Researcher: The target is a peptidase M24 domain-containing protein from Bilateria: MQVLKPSCLYRRRGTNTDSGKTTREAAFEGISQFQVDNSILHDEIAECRVTKTEAELEVLRFASRVSAAAHKAVMRKIRPGMKEYQLEAIFQHHSYYHGGCRHQAYTNICGSGCNAAVLHYGHAGAPNARTVGDGDICLFDMGAEYYCYTSDITCSFPANGKFTEDQKAIYNAVLSASRAVMAAVRPGVSWVEMHRVSYRAMLEKLKEANIVQGDIDEMMKVTLGAVFQPHGLGHLLGLDVHDVGGYLEGNPGRPQEAGFRSLRTARILEENMVLTIEPGCYFIDHLLDQALANPEQARFLVPEAIARFRGFGGVRIEDDIVVTANGMEDLTGGSIPRTVEAIEQHMAEGQREEEMFIPQLHAQEKLGH

The starting design is a 65-residue minibinder: ERREIRRVLRRHRLPLSFFLRDDNDDVQIFAIIFPEDGRRHAALIIIDPDGNPFVFESGSGRRRR

Co-folded model of the target and the binder:
């Protein structure tokens, strides 16, 4: 191992502030012959992971583009009557077969109908097992992994390919939040401020839809956005889907306000950081009940509209972005249909194609031929 | 020392990806700083679960002729 006698050895020792996992400390015969420093290497590794090299960005772009194509394939093939797990099977097949992405970056979420409001859906305690209903909103959160790099993409769309008016209202509120953040992201902005930008844009659309009422600035003071989106705007993305470095010492600490406490980072953005932008709007009964019982928030809610939207589910729109010198770049290259009209057109095209229903029949034709 | 460590981490970023993922927590990682050619260099050493070492250096290989 050692030929000369270096006086200091820098050993990785620390805890990932996002996952809570601790490192395995190096131990070998002879280590006691060094002056061992445990204080810098862990943080230096994490900080180097926060800002990506150009080579890393190319791998991340590929993973995101493969995932985008797989999501588009799911939208074309979904039909009411299918099981939710059939759609994740299509995603996994598409990403592996066409993109070489053998692994998924995380457990797939395929929530339909009311399950679209279940934020951690798809795990063993809440598997993707519901039969997709006609008229259901779908929220599918799936990302392929390529060369150890992750992607994290959510698409929301109606299972039958046609948004209802209520679905359009919620979808466009979330799309507005996504676009407002994308327009504001650049080096030097606070991620906490981007979370506020997202809430404001969403609330403006919910007000236009008569779901909330009153002054937007006053809604922001009571964090009304957290009633509909209880999770953070997004997180660092890289080798881990919830990537390291969000709360490294020397950076802004975790906000304590409700709705902001769930942010996985409060960092000031720098060029070549990679993050998700994932606004959502969900109608979760216990959160609605709490807000209606709180006079500070209840005055901004339209009770008849809230009652109408119980059981709606939810919408999330999630994209992976890299911070550039003067803005951001969507890692999918804008390849996912994101407007109501583009989604309806994309899904209608899939429905008009001959039924290659046929995952079984389709697979025989592809594999045998 | 931080500079030298950053240099090796950035130089070898993609090969290191297999060792730096959170789910690969069975690996041991350390660095040493050493002089070479009047400059300071870093070596990042990774020991896999089977005890095999992998070495990544900021000041690699053959010097210029």

How does it sit?

Modeller: Its helix lies against target E44, I45, C48 and E56, a loop reaches target K21 and D240, and its first strand pairs with the target backbone at Y10 and R12. All structures and binding changes here are computed, not measured.

Researcher: Take binder substitutions R to V at position 6, where arginine touches target C48 and salt-bridges E44, and R to K at 21, which salt-bridges target E145. How does this variant compare?

Modeller: It is predicted to bind more tightly, and becomes the reference. Binder V6 keeps only C48, while K21 retains the salt bridge and adds a hydrogen bond to the target's C148 backbone. Either could be responsible.

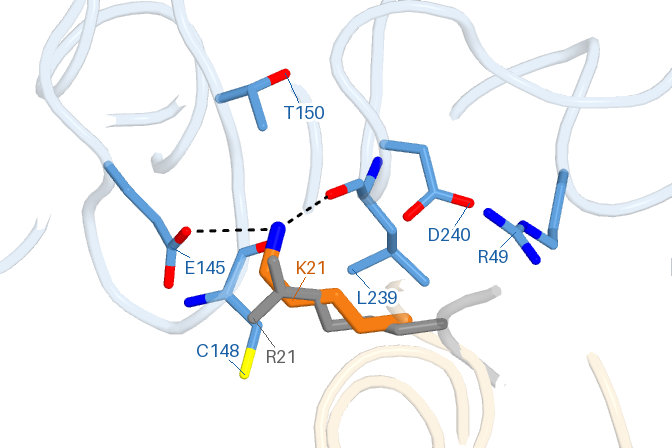
R to K at 21 near target E145, C148 and L239, with the old side chain gray, the new orange and the target blue. Throughout, dashed lines are the polar contacts of just the one model drawn; a bond that most other predictions lack is treated as absent in the text.

Researcher: Does R to M at position 13 gain or lose affinity? That helix arginine touches target T53 and salt-bridges E56.

Modeller: It gains predicted affinity and is carried forward. Methionine rests against target C48, R49 and E56, and binder R10 now hydrogen-bonds to target T51. An uncharged, flexible chain probably suits a spot beside positive R49.

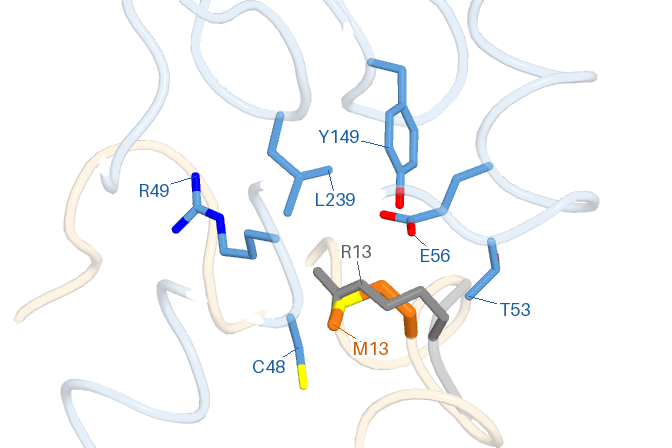
R to M at 13 with target C48, R49 and E56.

Researcher: Up, down or flat for L to K at position 44, a second-strand leucine touching target L41?

Modeller: Sharply down in the prediction, so the reference stays. Lysine finds no lasting contact, and a charge is probably a poor partner for that leucine.

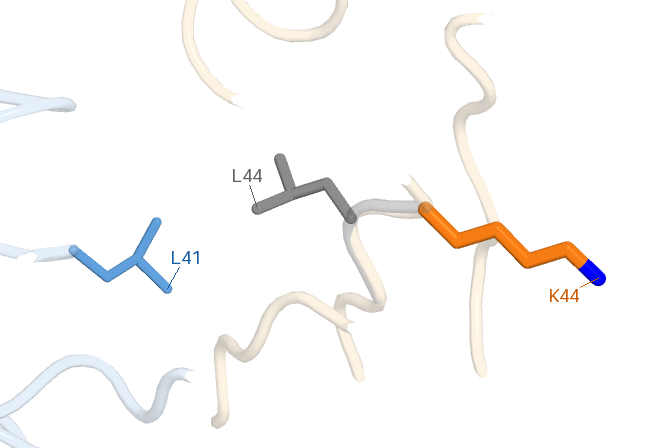
L to K at 44 with target L41.

Researcher: How about L to Q at position 20 with I to H at 29? The leucine lies against target I45, the isoleucine against R12.

Modeller: Modelled binding is weaker, so neither is kept. Glutamine loses I45. Histidine keeps R12 and reaches I45, but two neighbouring backbone bonds to R12 disappear. Either polar replacement could be at fault.

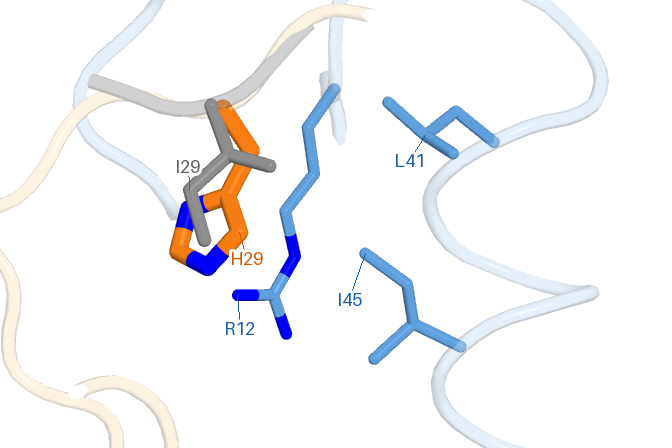
I to H at 29 with target R12 and I45.

Researcher: Is F to E at position 30 a gain or a loss? This strand residue touches target L9, A26 and F28.

Modeller: A predicted loss, and it is dropped. Glutamate holds only L9, and its charge probably suits this hydrophobic patch poorly.

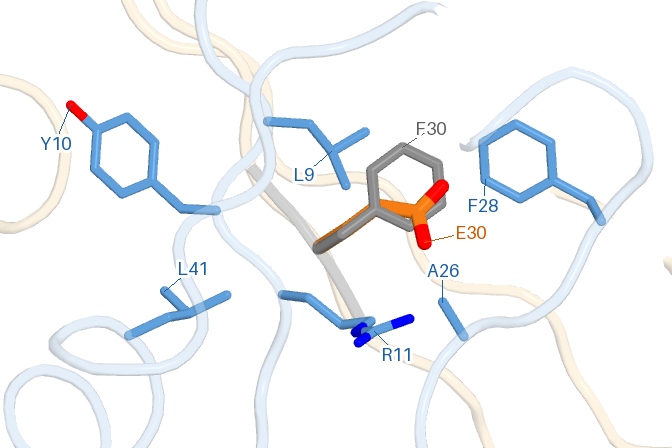
F to E at 30 with target L9, A26 and F28.

Researcher: Which way does binding go with M to Q at position 13 and D to S at 23? Methionine touches target C48, R49 and E56, and the loop aspartate hydrogen-bonds to target N16 and S19.

Modeller: Down, as computed, leaving the reference unchanged. Glutamine keeps only E56, and serine loses both hydrogen bonds, though binder D22 picks them up. Lost helix packing may matter, but the effects cannot be separated.

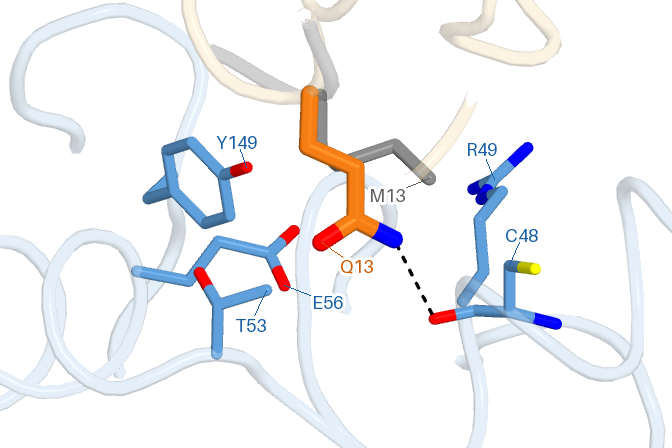
M to Q at 13 with target C48, R49 and E56.

Researcher: Describe L to F at position 20, against target I45, with A to S at 31, which touches target L41 and pairs with Y10.

Modeller: It is expected to bind much as the reference does, and is not adopted. Phenylalanine keeps I45 and adds packing on R49, while serine preserves alanine's contacts. Both seem tolerated, at least together.

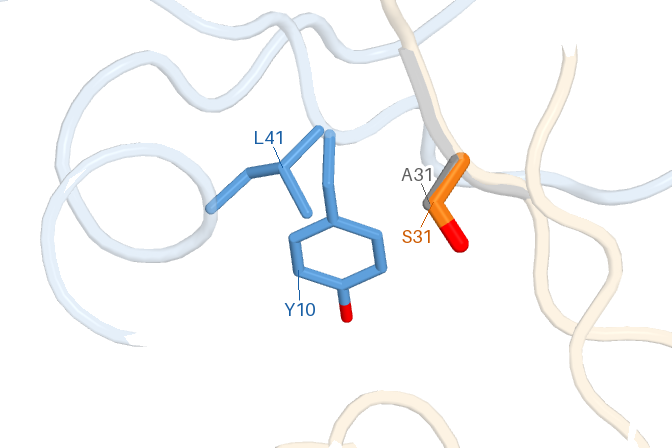
A to S at 31 with target Y10 and L41.

Researcher: Does F to H at position 30, on target L9, A26 and F28, gain or lose?

Modeller: It loses predicted affinity and is set aside. Histidine keeps L9 and F28 but not A26. Being smaller and more polar, its ring probably covers the patch less well.

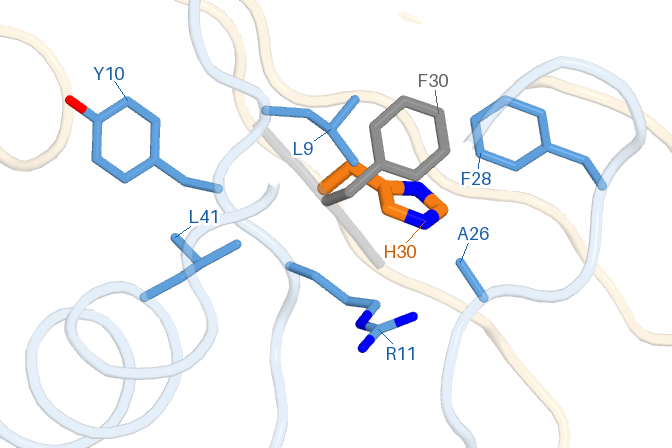
F to H at 30 with target L9, A26 and F28.

Researcher: Up, down or flat for L to Y at position 14, touching target A55, E56 and Y149, with I to V at 33, touching target Y10?

Modeller: Down in the model, so both are discarded. Tyrosine trades E56 for V59 and hydrogen-bonds to the A55 backbone. Valine keeps Y10, but binder I32 loses target L9. Added bulk at 14 or reduced bulk at 33 might explain it.

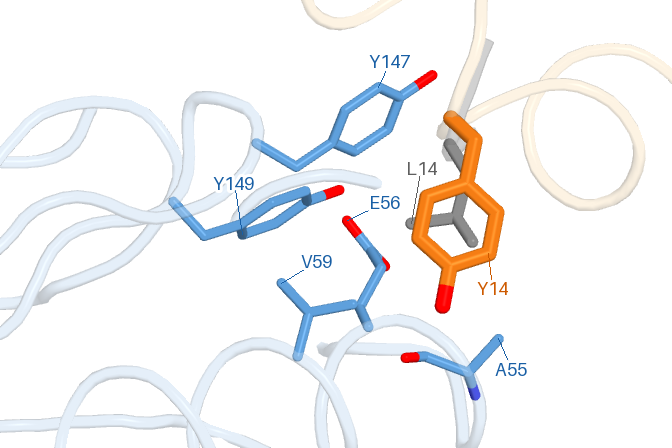
L to Y at 14 with target A55, E56, V59 and Y149.

Researcher: How does D to L at position 23 with I to P at 33 compare? Aspartate bonds to target N16 and S19, and isoleucine rests on Y10.

Modeller: Predicted binding is weaker, and the reference holds. Leucine touches target N16, K21 and T23 but cannot make those hydrogen bonds. Proline still meets Y10 but may distort the strand, and binder L44 loses target L41.

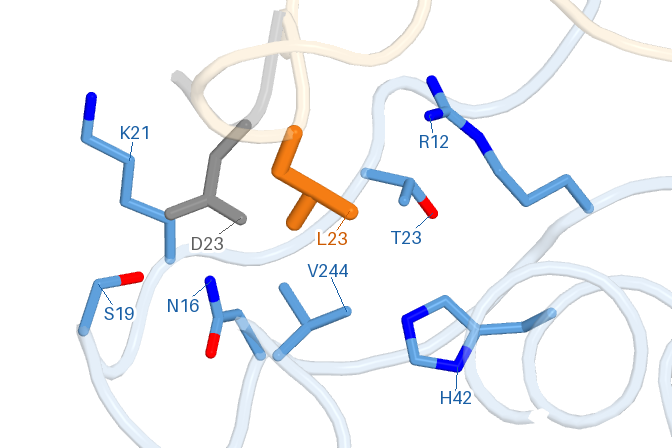
D to L at 23 with target N16, S19, K21 and T23.

Researcher: Gain or loss for L to I at position 9, against target E44, I45 and C48, with S to A at 17, against target L239?

Modeller: A computed gain, making this the reference. Both keep the same partners, so contacts do not explain it. Alanine favors helices and may suit hydrophobic L239, but neither substitution is isolated.

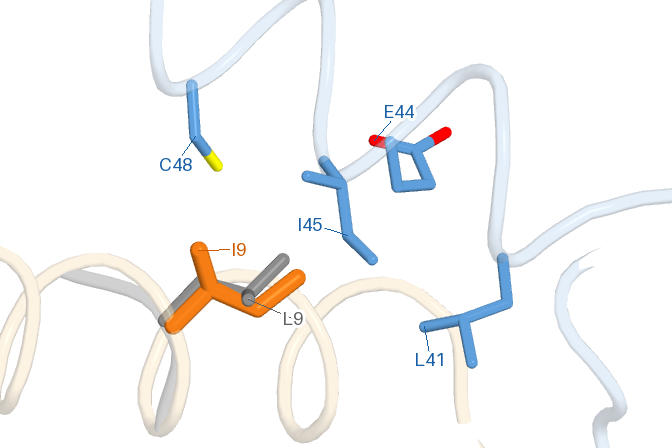
L to I at 9 with target E44, I45 and C48.

Researcher: Which way for V to N at position 6, on target C48, with D to G at 25, which salt-bridges target K21?

Modeller: Down, by prediction, so neither stays. Asparagine adds a hydrogen bond to target E44, but binder R2 loses its salt bridge there. Glycine gives up the bridge to K21 and may loosen the loop.

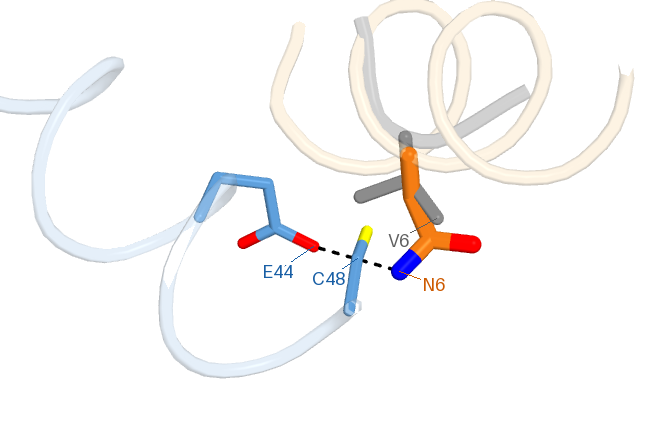
V to N at 6 with target E44 and C48.

Researcher: Describe I to Q at position 29, where isoleucine packs against target R12 and pairs with its backbone.

Modeller: It is predicted to bind far more weakly and is not kept. Glutamine moves to target R24 through A27, while binder F30 takes over the R12 pairing. The strand appears to slip register, suggesting isoleucine helps hold it in place.

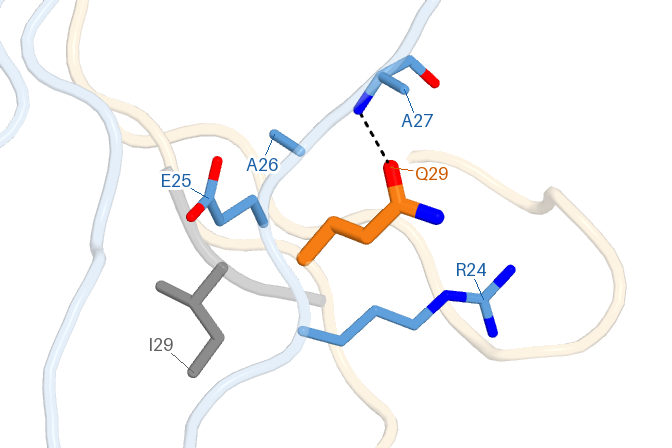
I to Q at 29 with target R24 through A27, the old binder overlaid on the new pose.

Researcher: Does D to G at position 25, bridging target K21, with F to L at 30, on target L9, A26 and F28, gain or lose?

Modeller: It loses heavily in predicted affinity, so the reference stands. Glycine makes no stable contact, and leucine trades target F28 for R11. Losing both a salt bridge and aromatic packing is a plausible cause.

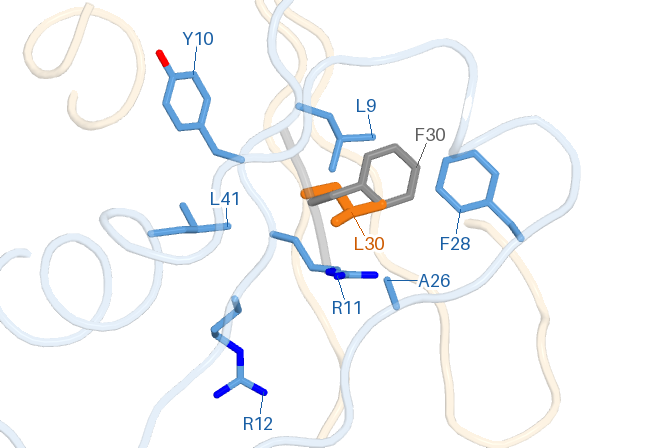
F to L at 30 with target L9, R11, A26 and F28.

Researcher: Which design is best overall?

Modeller: The one carrying V6, I9, M13, A17 and K21, predicted to bind far better than the start, with a confidently modelled interface: ERREIVRVIRRHMLPLAFFLKDDNDDVQIFAIIFPEDGRRHAALIIIDPDGNPFVFESGSGRRRR

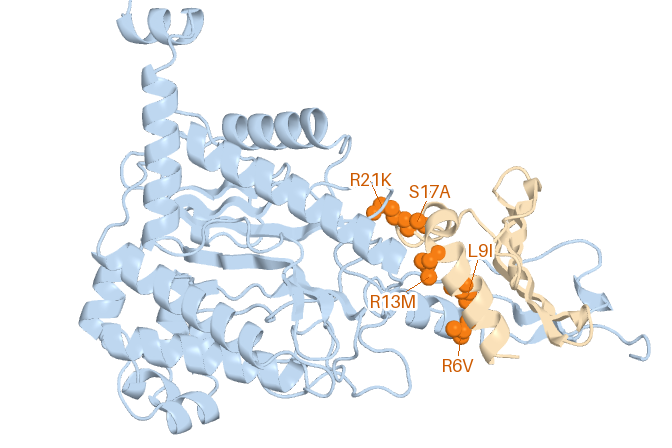
The final complex, target pale blue and binder pale orange, with changed side chains as orange spheres.

Researcher: What does this target want from a binder?

Modeller: The predictions favor hydrophobic anchors: binder I29 on target R12, F30 on target L9, A26 and F28, L44 on target L41, and M13 beside target C48 and R49. Avoid polar or charged replacements there, and preserve the strand pairing.

Evidence from paired substitutions is less certain. It favors aliphatic residues at binder positions 6, 9, 14 and 17, a hydrophobic one at 20, and lysine at 21 facing target E145. It also favors aspartates at 23 and 25, facing target N16, S19 and K21, and argues against glycine at 25 or proline at 33.